The target is the glycine cleavage system H protein of Acinetobacter baumannii: MNHPSELKYARTHEWVKIEGDLVITGITDHAQDELGDLVYVETPEVGSQVTAGEQAGVVESVKTASDIHAPVSGTVVEVNTDLEDDPDFVNEDPYGKGWIYKIKPDNIADVEKLLTNAEYEAGL

The starting antibody Fv, numbered sequentially along each chain, is: VH: EVTLKESGPALVKPTQTLTLTCTFSGFSESFNDIRAGWIRQPPGKALEWLANIYWGDGKKYNPSLKNRLTISKDTSKNQVVLTMTNMDPVDTATYYCARRDILYFDVWGQGTMVTVSS VL: DIQMTQSPSSLSASVGDRVTITCLASEDVKDGVAWYQQKPGKAPKLLIYAADNLQSGVPSRFSGSGSGTDYTLTISSLQPEDFATYYCQQAWYKPWTFGGGTKVEIK

Predicted complex (target, then binder):
């Protein structure tokens, strides 16, 4: 399992990368491995508000489904439309092509409250 | 125990718009977390998937009917609503709402028969 | 669209018989297959999901198997209450599609 040290993590298996004043988020390598090949990813709508820890989307495989939780509160500014036809990008490249959506956070400092990779892995 | 109940007109004239309502009861989660779909079955024929709705505003439609269908939630009434425009006699069918668990429909309503004729 | 071809379209069997219904997908559907039972005048009831998982509350005489394009529903010992039409469904590609159904009649 690969959990890059430069990212931040939620206990609910979301990763966070800062890009300028935005947060990019998706599900971890651990989460995609547990789910298996994905058939569907439901993103939040662009322009909607998300609240830290609350459901913002869903990932589904043929056998199981999991909620995606927002890692920080904010406004959704972009979603990965490539996942409409190619949800398996989340399996193949969870931290690259498998990014799910971007948030303009209410408070960028909230990212500092998230887990390091070591803290995330310790709770697995 | 989750139960679903379809309601709407039994008879619709050609070109009219059909509105069907699915009322959920007995669920323990937030209604926004409920995932649902609509399926129809013409008399004596196979099942045909129409539309899905997810928590919030996620929606998917059968492409052959996409321009005619709208699915929505009314969270104040615990309802999922299907609207189908420009009805035709070939649309005569029993219409089911169903709860979706993962990719599969695990709880179905009783169905409502809709006849489209002059 | 993915076609799900069920066979046979109908069958008659005696109580206690082993019944096998097949569903052939036009492309690999990655075990994303469900089986439903529908009795006359009733809504469908989910029996099997993800090809081989028995839904809670369904009798163990029902089982699913298969992979790729070929999927099978088996009733190990047919009971009088199993008179119904059975449908397969694939859930890998949109639109989700159902098989044409198999009507099972008890002799």

All structures and binding outcomes here are computed predictions, not measurements.

The first variant makes the substitutions heavy-chain Y104->I and light-chain K94->Y in a starting design that has no reliable pose. It is predicted to bind worse, so the start remains the reference, the best design so far. The variant's pose is also uncertain, leaving no contacts to explain the result.

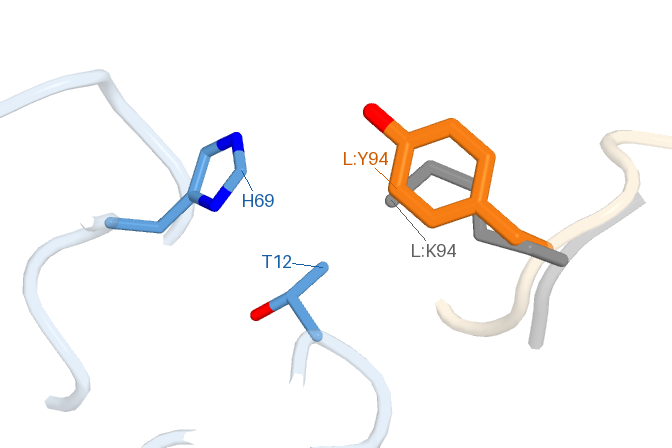
Light-chain K94->Y near target T12 and H69, with the old binder overlaid on the new pose (old side chain gray, new orange, target blue). Each close-up shows one of several predicted models, with close polar atoms joined by dashes; only those that persist from model to model count as bonds in the text.

Variant 2 tries heavy-chain Y54->F and I102->N, again without old contacts to consult. It is slightly favored by the calculation and becomes the reference. In the pose that emerges, F54 lies against target Y40 and E42, while N102 hydrogen-bonds to target E60 and the backbone of S61 and T64. An amide can make bonds that isoleucine cannot, which may help position the loop.

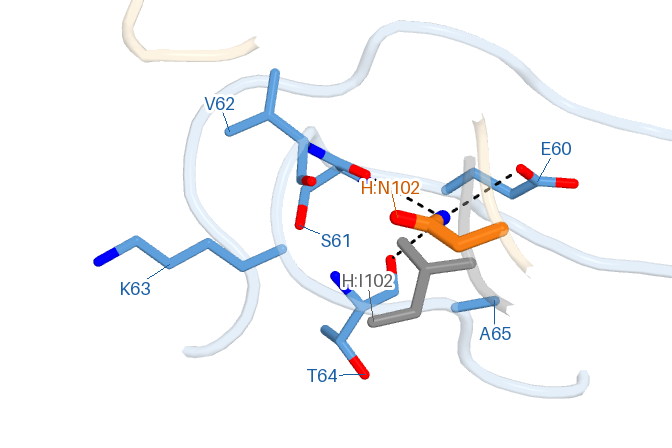
Heavy-chain I102->N beside target E60 through A65.

Variant 3 combines heavy-chain F54->Y, G56->L and N102->G with light-chain W96->Y. F54 and N102 make the contacts just described, G56 grazes target E42, and W96 has no steady partner. Predicted binding is far worse. The pose becomes uncertain, perhaps partly because glycine lacks the bonding amide.

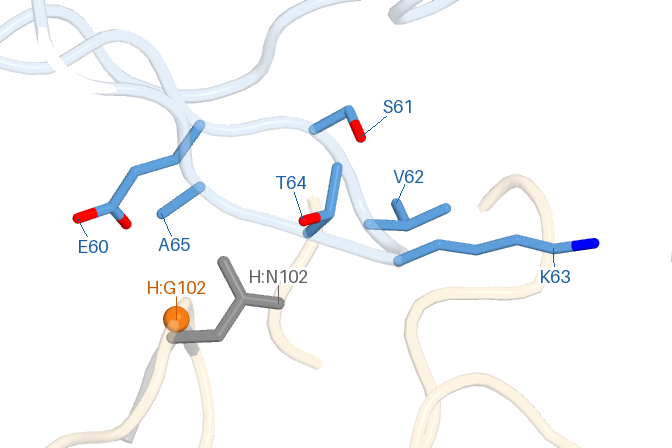
Heavy-chain N102->G beside target E60 through A65.

Variant 4 pairs heavy-chain F54->L, at target Y40 and E42, with light-chain W92->K, whose tryptophan rests on target D37, V39 and V62. It is predicted to bind better, and both substitutions are kept. L54 only brushes target E42, but K92 forms a salt bridge with target D88 and a hydrogen bond to the L38 backbone. Lysine plausibly suits this acidic neighborhood better than an aromatic ring.

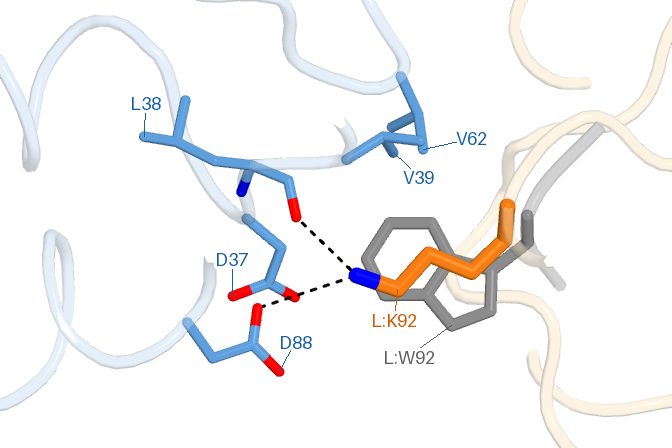
Light-chain W92->K among target D37, L38, V39, V62 and D88.

Variant 5 makes heavy-chain L54->F and light-chain K30->R. The leucine skims target E42, and the lysine target D37 and V62. The calculation disfavors the pair. F54 meets target Y40, E42 and E60, and R30 pairs with target D37, but light-chain K92 loses both its polar links, which may outweigh those gains.

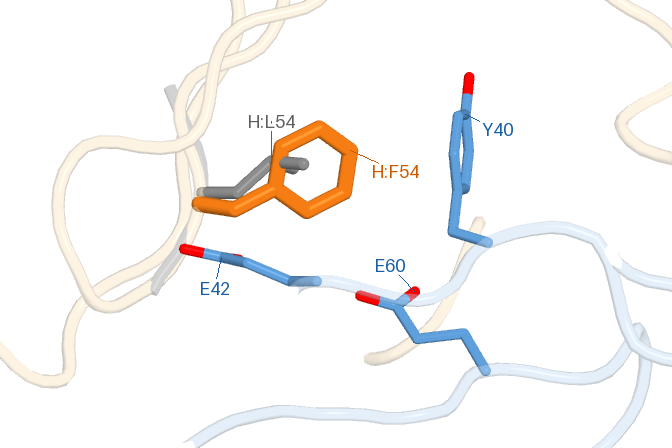
Heavy-chain L54->F with target Y40, E42 and E60.

Variant 6 carries heavy-chain R35->N, W55->S, D57->N and R100->L. Both arginines form salt bridges with target E60, W55 covers target E42 and Q55 through V58, and D57 grazes E42. It is predicted to bind far worse and has no dependable pose. Removing both positive partners of E60 is a plausible cause.

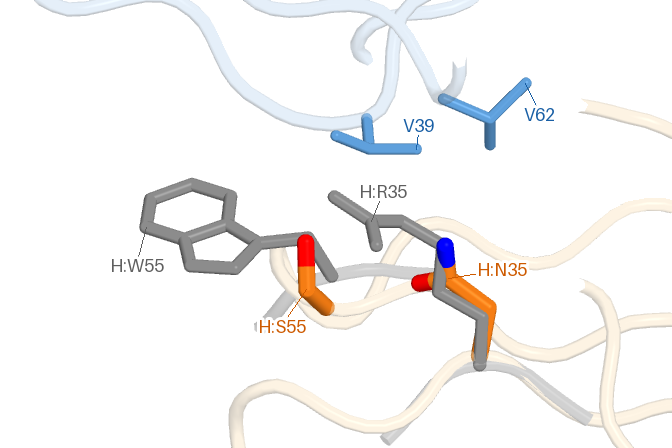
Heavy-chain W55->S and R35->N with target V39 and V62, the old binder overlaid on the new pose.

Variant 7 introduces heavy-chain W55->F and G58->Y with light-chain D31->L and W96->M. The backbones of W55 and G58 bond to target E42, W96 now touches target Y40, and D31 has no steady contact. The calculation strongly disfavors the set. No clear pose remains, possibly because the loop around E42 is disturbed.

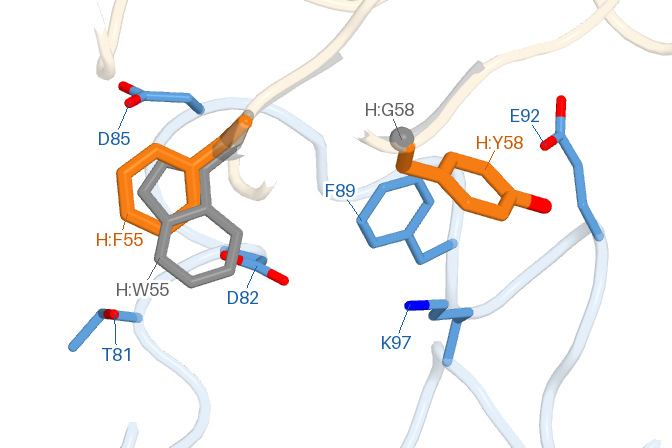
Heavy-chain W55->F and G58->Y near target D82, D85 and F89, the old binder overlaid on the new pose.

Variant 8 makes heavy-chain R100->L, removing a salt bridge to target E60, and light-chain K30->R, at the fringe of target D37 and V62. Predicted binding is about unchanged, and the reference stays. L100 finds no partner, while R30 bridges to target D37. Either the loss and gain cancel or neither matters much.

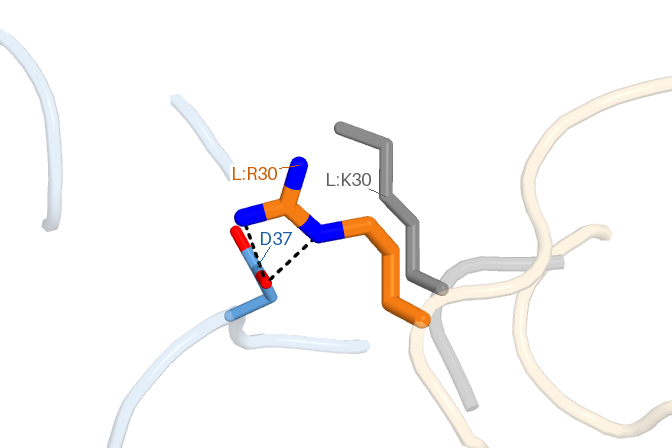
Light-chain K30->R beside target D37.

Variant 9 alters four consecutive heavy-chain residues: L54->F, W55->S, G56->L and D57->N. W55 spreads over target E42 and Q55 through V58, whereas the others scarcely reach E42. The variant is predicted to bind far better and becomes the reference. F54 packs against target Y40 and E60, L56 takes over much of the tryptophan's surface, and the backbones of L56 and N57 bond to target E42. Moving the bulk along by one position and removing a negative charge may let the loop cradle this glutamate, though no single substitution can be credited.

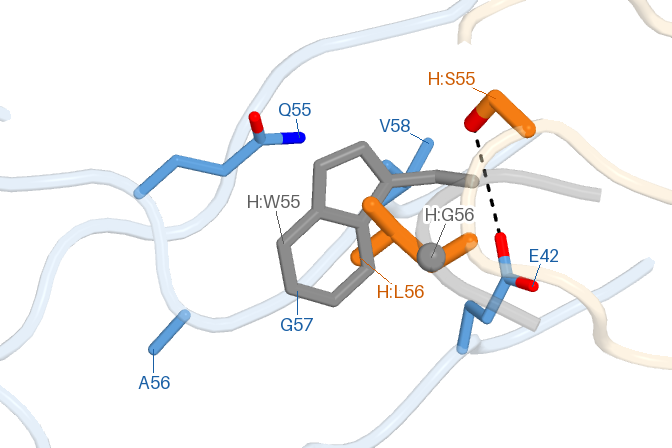
Heavy-chain W55->S and G56->L with target E42 and Q55 through V58.

Variant 10 combines heavy-chain R35->G, F54->Y and R100->M with light-chain K92->G. The three heavy-chain residues meet target E60, and K92 holds target L38 and D88. It is strongly disfavored by the calculation. Y54 keeps the ring's contacts, but all three replaced salt bridges vanish, the likelier explanation despite a new one from light-chain K30 to target D88.

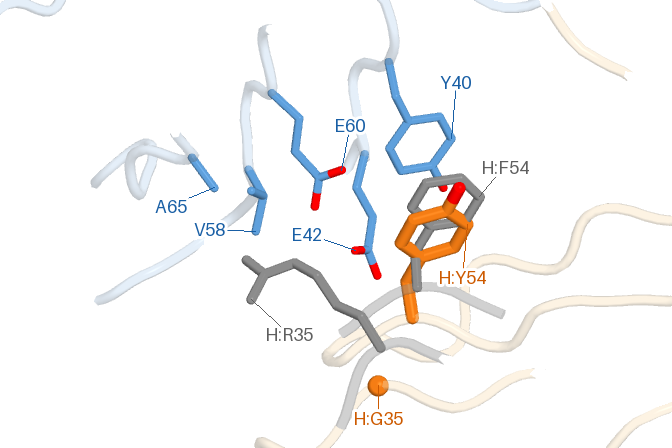
Heavy-chain F54->Y and R35->G near target Y40, E42 and E60.

Variant 11 makes heavy-chain F54->M and L103->D. The ring lies on target Y40 and E60, the leucine on target E60 through V62. Predicted binding falls sharply, and the pose is no longer reliable. Aspartate probably fits poorly here, offering little nonpolar surface and a like charge beside E60.

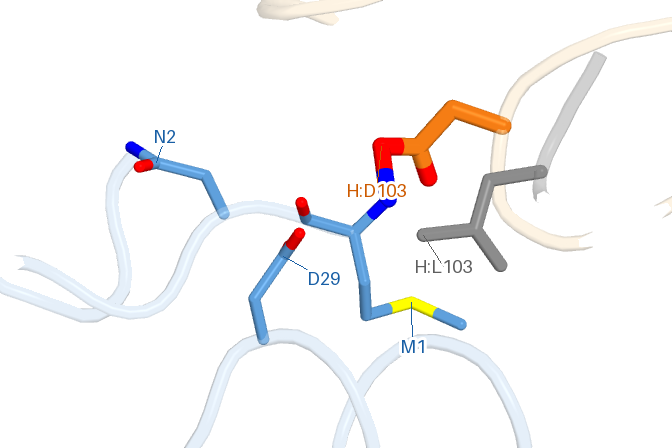
Heavy-chain L103->D with target M1, N2 and D29, the old binder overlaid on the new pose.

Variant 12 tries heavy-chain R35->N and F54->Y, changing a salt bridge to target E60 and the ring on target Y40 and E60. It is predicted to bind worse. Tyrosine keeps both partners, whereas N35 hardly reaches E60. This points to the arginine's length and charge, although the added hydroxyl may also cost something.

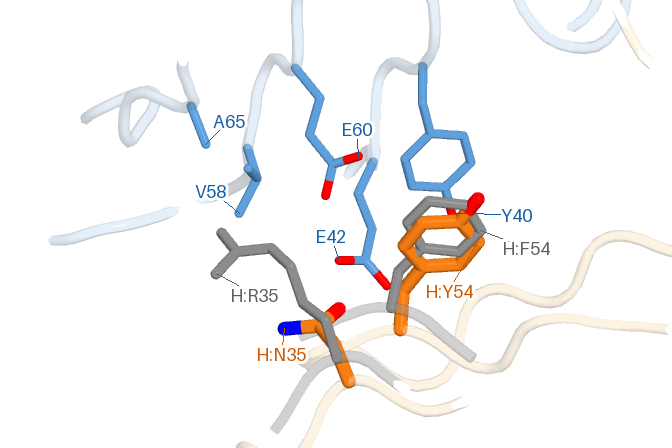
Heavy-chain F54->Y and R35->N near target Y40, E42 and E60.

Variant 13 makes light-chain K30->R and K94->F. K30 rests on target D37, and K94 just reaches target D85. The calculation favors the pair, which is carried forward. R30 adds a salt bridge to D37, and F94 settles against target V39. Both the charge pairing and the covering of a nonpolar side chain may contribute.

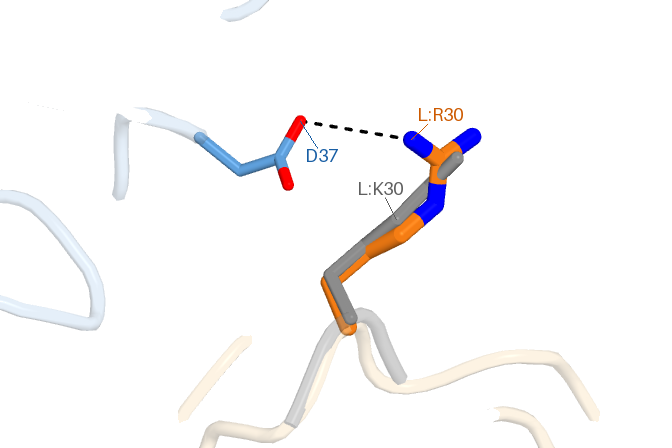
Light-chain K30->R beside target D37.

Variant 14 pairs heavy-chain R100->M with light-chain R30->K, replacing arginines that bridge to target E60 and D37, respectively. The calculation finds little difference, and the reference stands. Both bridges disappear, while heavy-chain N102 gains hydrogen bonds to target E60 and the T64 backbone. Neither bridge seems essential, perhaps because other contacts compensate.

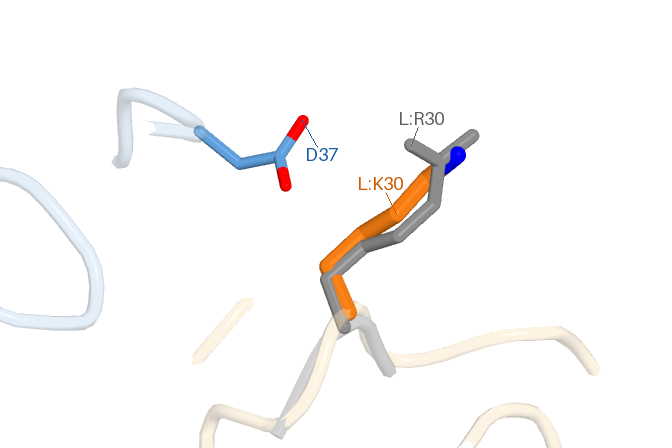
Light-chain R30->K beside target D37.

Variant 15 carries heavy-chain R35->S, L56->S and N102->Y with light-chain Y93->R. On the target, R35 holds E60, L56 covers E42, G57 and V58, N102 meets S61 and T64, and Y93 grazes D88. It is predicted to bind far worse. Y102 makes broad contact, but S35 loses E60, S56 touches only E42, and the loop's backbone bonds to E42 are lost. These losses probably outweigh what the larger ring adds.

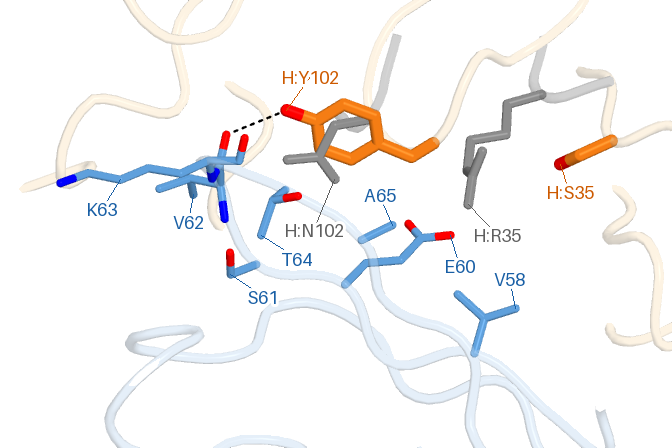
Heavy-chain N102->Y and R35->S with target V58 and E60 through A65.

Variant 16 joins heavy-chain G58->Y to light-chain K92->W. The glycine backbone bonds to target E42, and the lysine engages target D37, L38 and D88. The calculation disfavors it by a wide margin. Y58 reaches target Y40, E42 and E84, and W92 lies on target D37 through V39 and V62. The added packing apparently cannot replace the original backbone bonds and salt bridge.

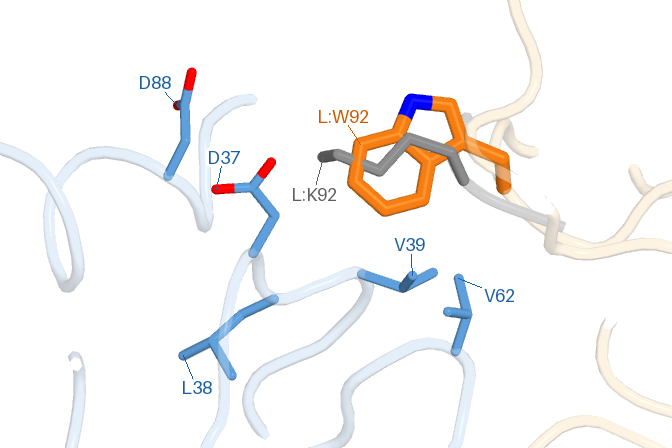
Light-chain K92->W among target D37, L38, V39, V62 and D88.

Variant 17 combines light-chain K92->W, at that same site, with heavy-chain N57->K, K60->M and N102->V. These three residues hydrogen-bond to target E42, the E84 backbone and the S61 backbone, respectively. Predicted binding is far worse. K57 gains a salt bridge to target E45, but M60, V102 and W92 offer only packing, suggesting that the lost polar bonds matter more.

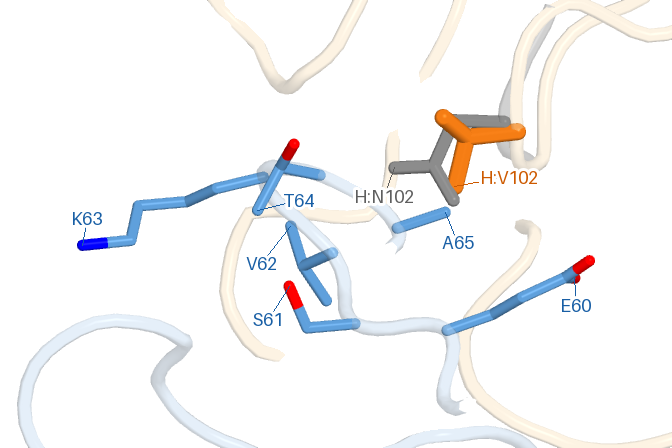
Heavy-chain N102->V beside target E60 through A65.

Variant 18 makes heavy-chain Y104->F and light-chain V29->F. The tyrosine bonds to the backbone of target V62, and the valine has no steady contact. The pair is predicted to bind worse. F104 loses its hold, F29 only brushes V62, and heavy-chain N102 lets go of target S61 and T64. The missing hydroxyl may help anchor this loop.

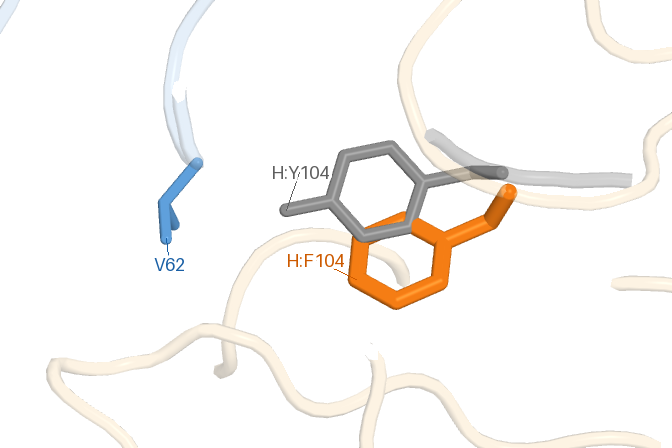
Heavy-chain Y104->F beside target V62.

The best design overall is variant 13, predicted to bind far better than the start: VH: EVTLKESGPALVKPTQTLTLTCTFSGFSESFNDIRAGWIRQPPGKALEWLANIFSLNGKKYNPSLKNRLTISKDTSKNQVVLTMTNMDPVDTATYYCARRDNLYFDVWGQGTMVTVSS VL: DIQMTQSPSSLSASVGDRVTITCLASEDVRDGVAWYQQKPGKAPKLLIYAADNLQSGVPSRFSGSGSGTDYTLTISSLQPEDFATYYCQQAKYFPWTFGGGTKVEIK

It retains heavy-chain Y54->F, W55->S, G56->L, D57->N and I102->N, with light-chain K30->R, W92->K and K94->F.

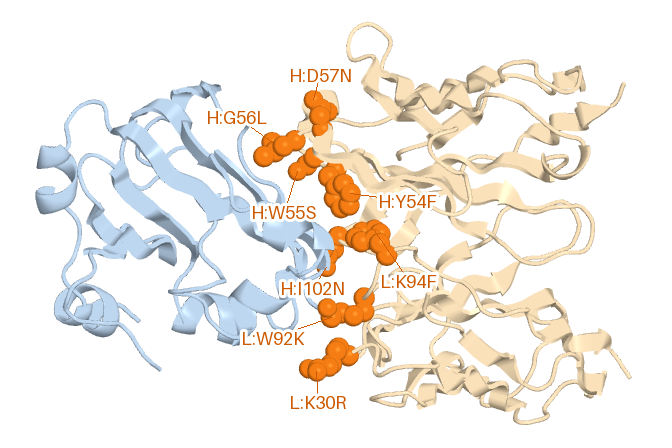
The final complex, with the target pale blue, the binder pale orange and side chains that differ from the start as orange spheres.

Because the substitutions come in groups, each position's role is an inference. On this acidic surface, the predictions favor long, positive side chains at heavy-chain 35, facing target E60, and light-chain 92, facing target D88 and the L38 backbone. Arginines at heavy-chain 100 and light-chain 30 appear more dispensable. Target E42 is best served by backbone bonds from heavy-chain S55, L56, N57 and G58, while the polar side chains of heavy-chain K60, N102 and Y104 bond to the target's backbone. Nonpolar packing comes from heavy-chain F54, L56 and L103 and light-chain F94, over target V39, Y40, V58 and V62. The predictions argue against shortening heavy-chain R35, placing an acid at heavy-chain 103, or trading polar bonds for packing at heavy-chain 58 and 102 or light-chain 92.